# Minibinder variants against a DUF3791 domain-containing protein

The target was a DUF3791 domain-containing protein from Bacteroidota.

Target sequence: MMEQDTPIEHVVEYLVACIAMLAEGFGISMRSAYEYLDQFGGLAYLRDGYAVEHLFSLEDAVDHALEVCARNGGPEHEALPRIYAED

Starting binder: MSNLSPKEEKILIRALARIVIDNAVDKAVKKGQPLTLEVLLSHADEFIETVVMLMGMTPEQREKLFEEVEKKLNDEEFKKEAKERYERAASQ

The two are predicted to dock like this:
């Protein structure tokens, strides 16, 4: 049960900001950032965890979402090929 | 059918305009370039398309959203705020 309201427009605003930060941090388009997060569970993580995650900095929230993506088998992205460790 | 009330839509449009301004100011300052309406509008499309994907908007809804955000970026209040933010950031 949410104590503070979580209007859809505020969640969308927040998700846009996270996607933009990820896109800028990796030098990729926002579309690519959206698709990566959506495919590997990071977007669902941010959306479902909005009540808690929006209290962190955007940088921390994006880092948390990226960790989720990596645990779900997400590549560390083509722009950062050295993140694909040889295991 | 849209799941956003007119009030929710108005809040989202204002929020998007502010996000566009913040992003454009940051990039313009880092590049040492002036902040113009063209620069603001050039950045808006990516943010609008992201909302379209998040909300599952139709092409008609996307067109309306872009028009409303562009209108907001042309508001004298928002243009003044954008210019003030740019000048503050550029003065380091």
């Amino acid at each position: 049960m949410m104590e503070q309201d979580t209007p859809i427009e505020h969640v969308v605003e927040y998700l846009v900001a996270c996607i933009a930060m990820l896109a800028e941090g990796f030098g990729i388009s926002m579309r690519s950032a959206y698709e990566y997060l959506d495919q590997f569970g990071g977007l669902a993580y941010l959306r479902d965890g909005y009540a808690v995650e929006h209290l962190f900095s955007l940088e921390d929230a994006v880092d948390h979402a990226l960790e989720v993506c990596a645990r779900n088998g997400g590549p560390e992205h083509e722009a950062l090929p050295r993140i694909y460790a040889e295991d | 059918m849209s799941n956003l009330s007119p009030k929710e839509e108005k809040i989202l449009i204002r929020a998007l305009a502010r996000i566009v301004i913040d992003n454009a100011v940051d990039k313009a300052v880092k590049k040492g370039q002036p902040l113009t309406l063209e620069v603001l509008l050039s950045h808006a499309d990516e943010f609008i398309e992201t909302v379209v994907m998040l909300m599952g908007m139709t092409p008609e809804q996307r067109e309306k959203l872009f028009e409303e955000v562009e209108k907001k970026l042309n508001d004298e209040e928002f243009k003044k705020e954008a210019k003030e933010r740019y000048e503050r950031a550029a003065s380091q």

All structures and binding effects here are modeled estimates that have not been tested experimentally.

## The edge of helix 1 and the face of helix 2

The starting binder was the first template, meaning the best design so far. The first variant combined N23S and E84R. Binder N23 in helix 1 grazed target E24, while E84 in helix 4 had no lasting contact. With both in place, predicted binding was about the same. Neither new residue held onto the target, and the template stayed.

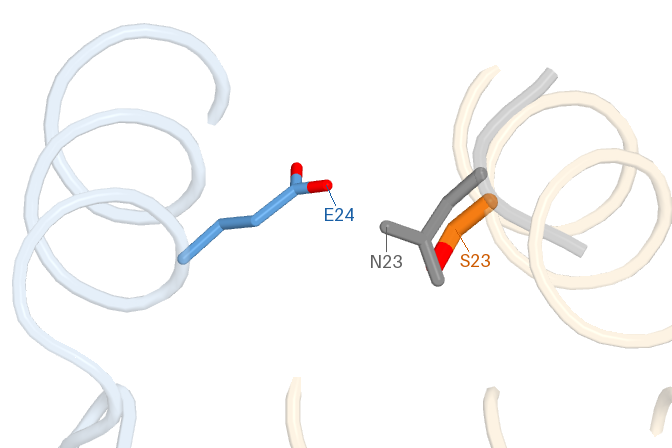
N23S near target E24, with the old side chain in gray, the new one in orange and target residues in blue. Here and below, any dashes link polar atoms that lie close in one sampled model; the text goes by what most predictions agree on, which may be fewer bonds.

F47R, V51L and M55V came next, all in helix 2. Binder F47 lay against target V16, A20 and M30, V51 against target V12, and M55 against target I8 and V12. In the models, this variant bound far less tightly than the template and had no reliable placement. Putting a charge on a nonpolar patch probably hurt, though the other two replacements could have contributed.

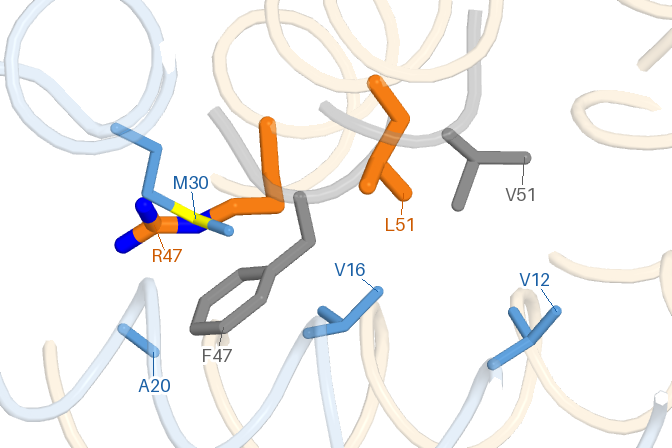
F47R and V51L with target V12, V16, A20 and M30.

M53D and L54Y changed a neighboring pair. Binder M53 touched target R31 and Y34, and L54 nestled among target L15, I19, Y34 and L43. The variant showed greatly reduced predicted binding, with no trustworthy docking. Aspartate offers little packing surface, and tyrosine may have crowded the leucine's site.

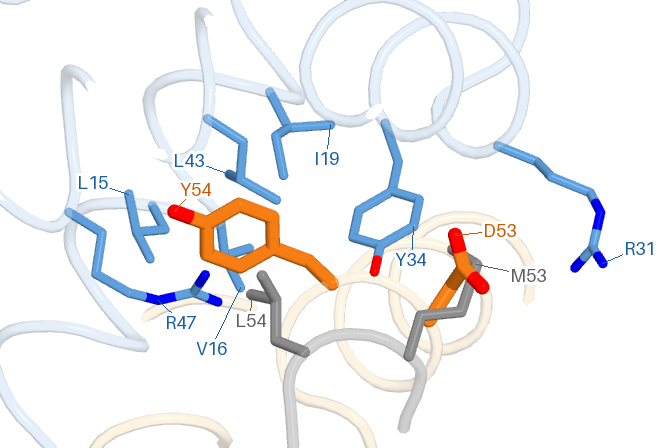
L54Y and M53D overlaid on the template's pose, with target L15, I19, R31, Y34 and L43.

L16I, T50L and L54R followed. Binder L16 in helix 1 had no stable contact, T50 met target V16, I19 and M30, and L54 occupied its hydrophobic site. Together they sharply weakened modeled binding, leaving the complex uncertain. Burying arginine at 54 was a likely cost, but it was not tested alone.

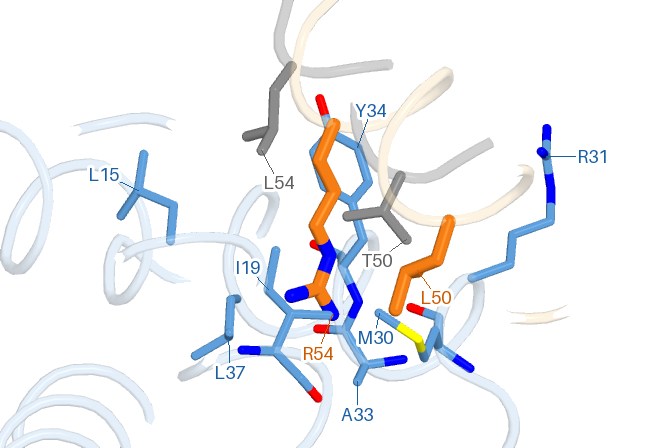
L54R and T50L overlaid on the template's pose, with target L15, I19, M30 and Y34.

E8H was paired with E46Y. Binder E8 in helix 1 sat near the like-charged target E9. Binder E46 in helix 2 rested on target M30 and hydrogen-bonded to its backbone. With this pair included, the binder was expected to fall far short of the template. No convincing pose emerged, so any relief of repulsion was perhaps outweighed by disturbing the M30 contact.

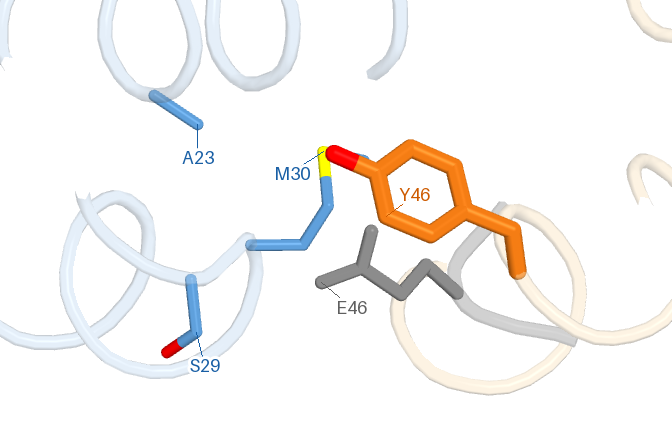
E46Y with target A23, S29 and M30.

D26E lengthened an acidic helix 1 side chain that lay near target E24. Incorporating it was predicted to leave affinity essentially unaltered. The glutamate kept the same like-charge pairing, which probably explained the tie.

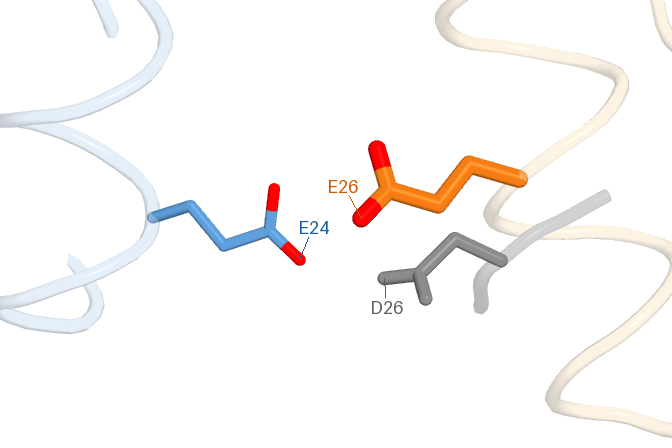
D26E beside target E24.

E8R and E46L revisited the binder glutamates near target E9 and M30. With these in place, computed binding was far worse, and the binder could not be placed with confidence. Arginine should suit an acidic neighbor, but leucine's side chain cannot hydrogen-bond. That cast suspicion on position 46 without clearing position 8.

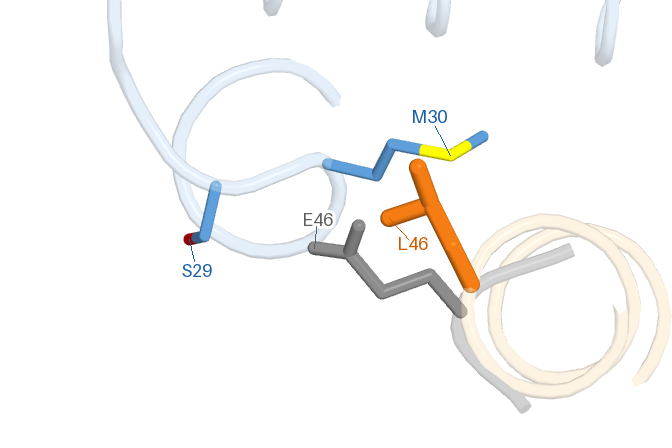
E46L overlaid on the template's pose, with target S29 and M30.

E8K, F47E and L54F altered the acid near target E9, the ring on target V16, A20 and M30, and the leucine beside target Y34. Judged from its model, this variant may well bind far less tightly than the template. Its pose was unresolved. A carboxylate at 47 and a rigid ring at 54 could each have disrupted hydrophobic packing. None of the helix 2 replacements so far was kept.

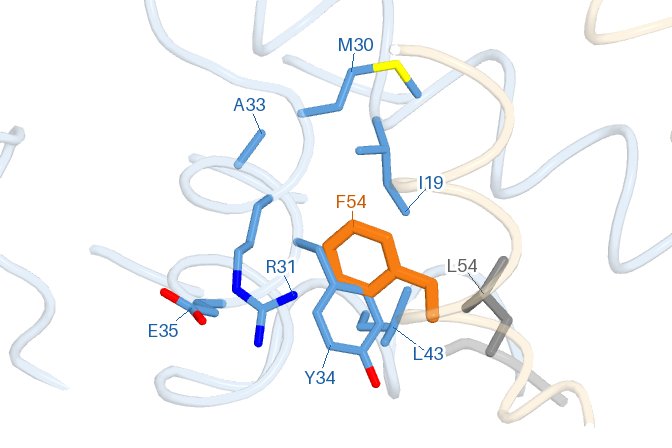
L54F overlaid on the template's pose, with target I19, M30, Y34 and L43.

## Helix 1 along the target's glutamates, and position 50

L12R, I19V and D22N all fell in helix 1. Binder L12 touched target V12, I19 touched target E13 and V16, and D22 had no persistent partner. The variant showed improved predicted binding and became the template.

R12 now lay on target I8, V19 kept E13, and N22 brushed E13. Binder A15 moved from target E13 to E9, and binder L16 reached target V12. Binder I11 lost its contact, and D26 no longer sat near target E24. The helix appeared to have shifted, and less negative charge may have suited this acidic surface, but no single replacement could be credited.

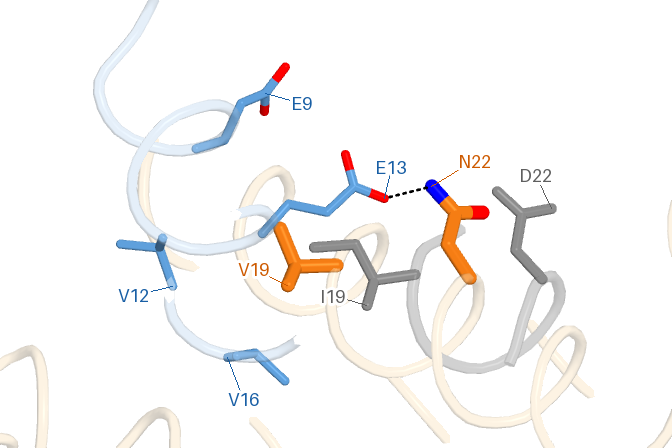
I19V and D22N with target E9, V12, E13 and V16, the old binder overlaid on the new pose.

R18Y replaced a helix 1 arginine that formed a salt bridge with target E9. It left modeled binding about unchanged and was not kept. The tyrosine found no regular partner, and a backbone hydrogen bond from binder M53 to target Y34 disappeared. The salt bridge was apparently dispensable, as exposed ion pairs often are.

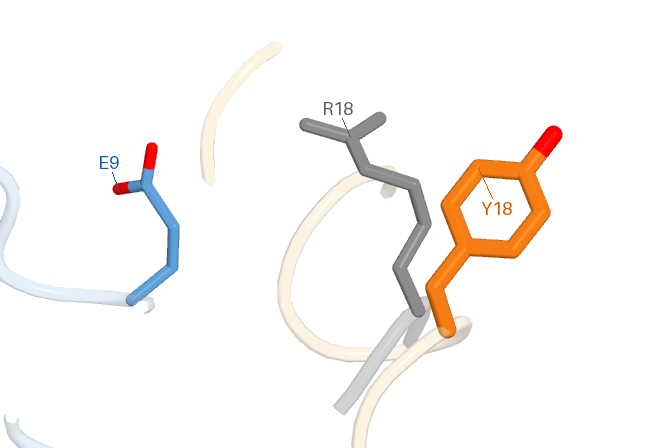
R18Y near target E9.

T50W changed the helix 2 threonine, which in this template rested on target M30. With tryptophan there, the binder was expected to trail the template badly. No dependable pose remained, suggesting that the indole was too large for the space.

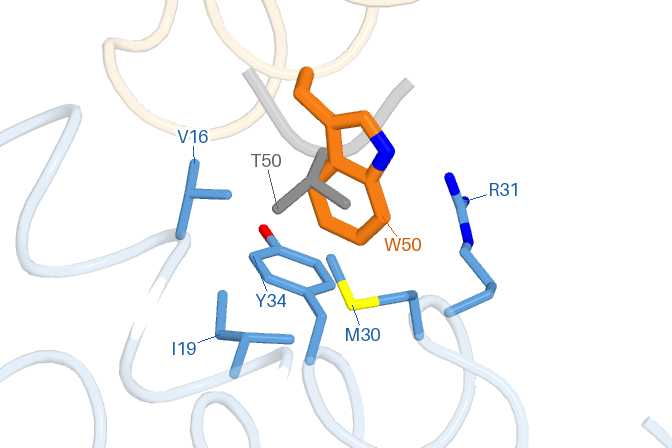
T50W with target V16, I19, M30, R31 and Y34.

V19E replaced the binder valine lying against target E13. Incorporating it was predicted to reduce affinity greatly. E19 still touched E13, now bringing like charges together. Binder R12 gained packing and a salt bridge with target E9, and binder L16 also reached E9, but these gains apparently could not offset the repulsion.

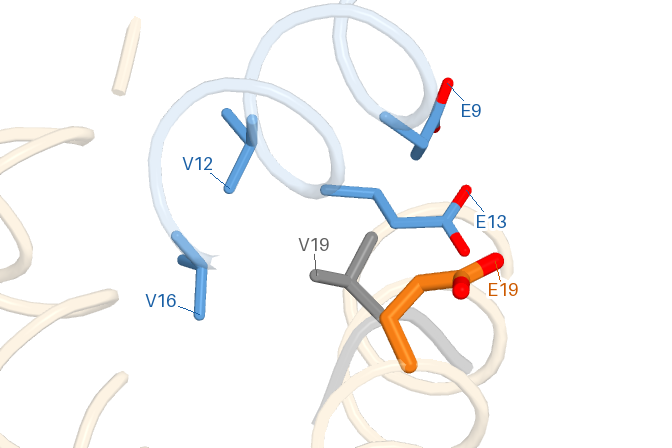
V19E with target E9, V12, E13 and V16.

R12I changed the binder arginine resting on target I8. With isoleucine in place, predicted binding was worse, so arginine stayed. I12 still touched I8. Binder I11, A15 and F47 gained target E9, E13 and A20, respectively, while binder L16 and M55 both lost target V12. Arginine may have favored a better placement of the helix, or a better charge balance near the target's glutamates.

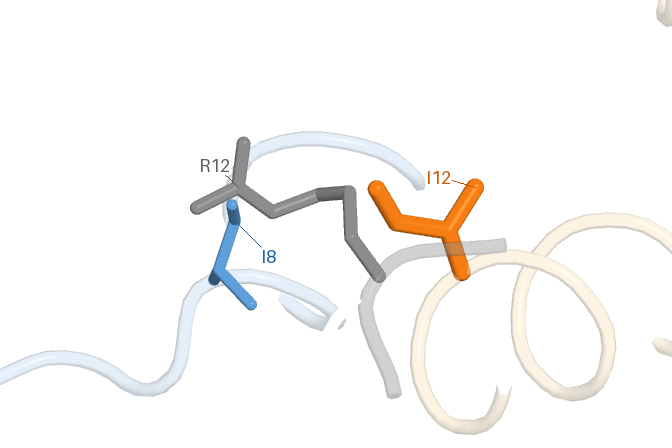
R12I with target I8, the old binder overlaid on the new pose.

## Contacts across both helices

R18Q and T50I changed the binder's salt bridge to target E9 and its threonine on target M30. In the models, this variant bound more tightly than the template and replaced it. Q18 had no lasting contact, while I50 still lay on M30. Isoleucine keeps threonine's branching but trades the hydroxyl for nonpolar surface, which could suit methionine. That remained an inference, since the replacements came together.

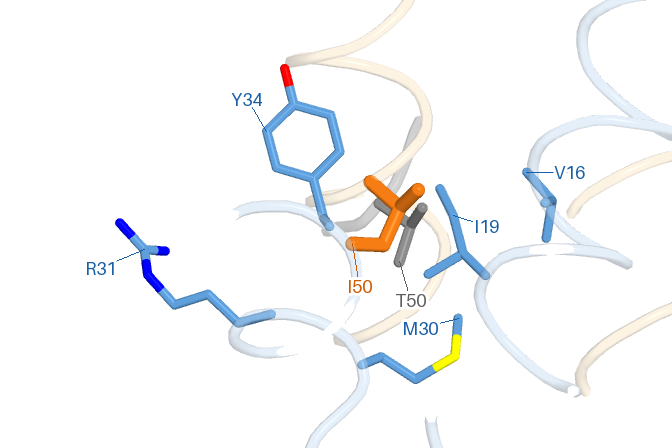
T50I with target V16, I19, M30, R31 and Y34.

N23S then returned alone, with binder N23 now grazing target V16. The variant showed improved predicted binding and became the template. S23 also barely met V16, but binder N22 gained a hydrogen bond to target E13, and binder K30 settled against target E24. The smaller side chain may have let helix 1 seat better. Its earlier tie, alongside E84R, suggested that the benefit depended on the surrounding sequence.

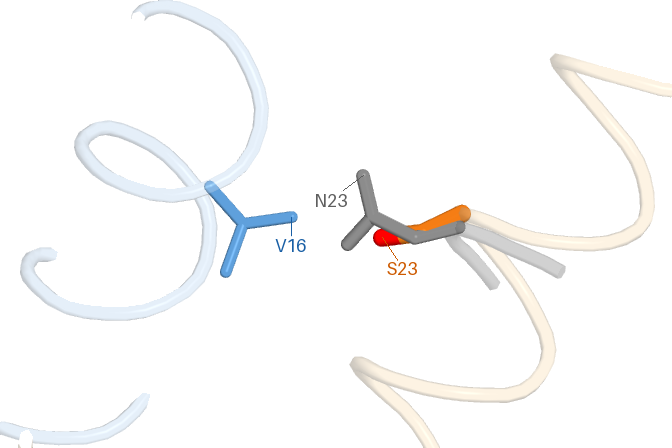
N23S near target V16.

S5T and A15G changed a binder loop serine with no stable contact and the helix 1 alanine on target E9. They left computed binding about unchanged and were not kept. T5 stayed out of contact, G15 only skimmed E9, and binder K30 lost its packing on target E24. Neither lost interaction seemed essential.

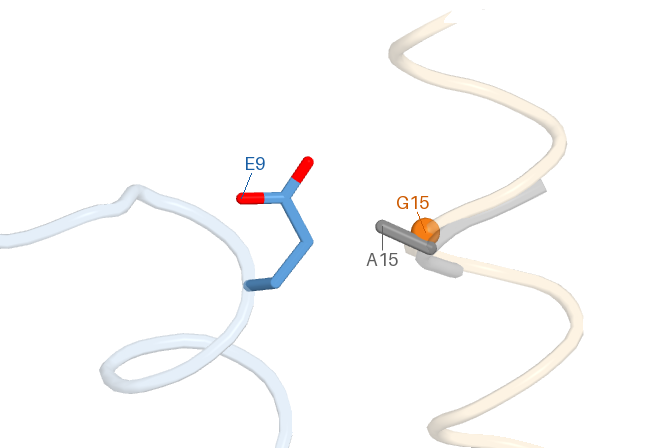
A15G near target E9.

S23L, M53V and L54Y were combined. Binder S23 grazed target V16, M53 touched target R31 and Y34, and L54 contacted target L15, I19, Y34 and L43. With all three included, the binder was expected to underperform the template.

L23 reached target E13, V16 and A17, V53 lost target R31, and Y54 exchanged target I19 for V12. Binder I50 gained target Y34, while binder K30 and M55 lost target E24 and V12, respectively. Tyrosine could thus be accommodated at 54 here, but the added bulk at 23 and 54, or the shorter reach at 53, may have spoiled the fit.

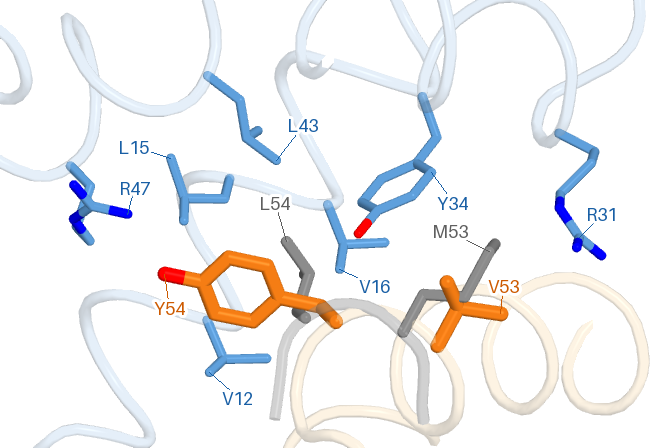
L54Y and M53V with target V12, L15, R31, Y34 and L43.

## What this target wants

The best design carried L12R, R18Q, I19V, D22N, N23S and T50I. It was predicted to bind far better than the starting binder, with a confidently modeled interface.

Final binder: MSNLSPKEEKIRIRALAQVVINSAVDKAVKKGQPLTLEVLLSHADEFIEIVVMLMGMTPEQREKLFEEVEKKLNDEEFKKEAKERYERAASQ

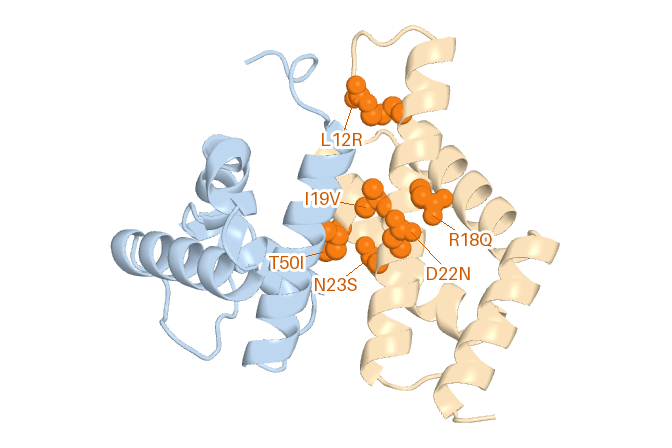
The final complex, with the target in pale blue, the binder in pale orange and side chains that differ from the start as orange spheres.

On binder helix 2, the predictions favored a largely hydrophobic face. F47 covered target V16 and M30, I50 met M30, and M53 lay on target R31 and Y34. L54 fitted among target L15, I19, Y34 and L43, and M55 covered target I8 and V12. Glutamate at 46, also against M30, was worth retaining, although it was never replaced alone.

On binder helix 1, they favored arginine over isoleucine at 12, against target I8, with L16 on target V12. The best design had a compact, uncharged valine at 19 against target E9 and E13, an amide at 22 hydrogen-bonding to E13, and a small serine at 23. Binder K30 formed a salt bridge with target E24, while the one from position 18 appeared optional.

The clearest things to avoid were glutamate at 19 and tryptophan at 50. The predictions also disfavored charges at 47, 53 or 54 and aromatic rings at 54, though that evidence came only from combined replacements.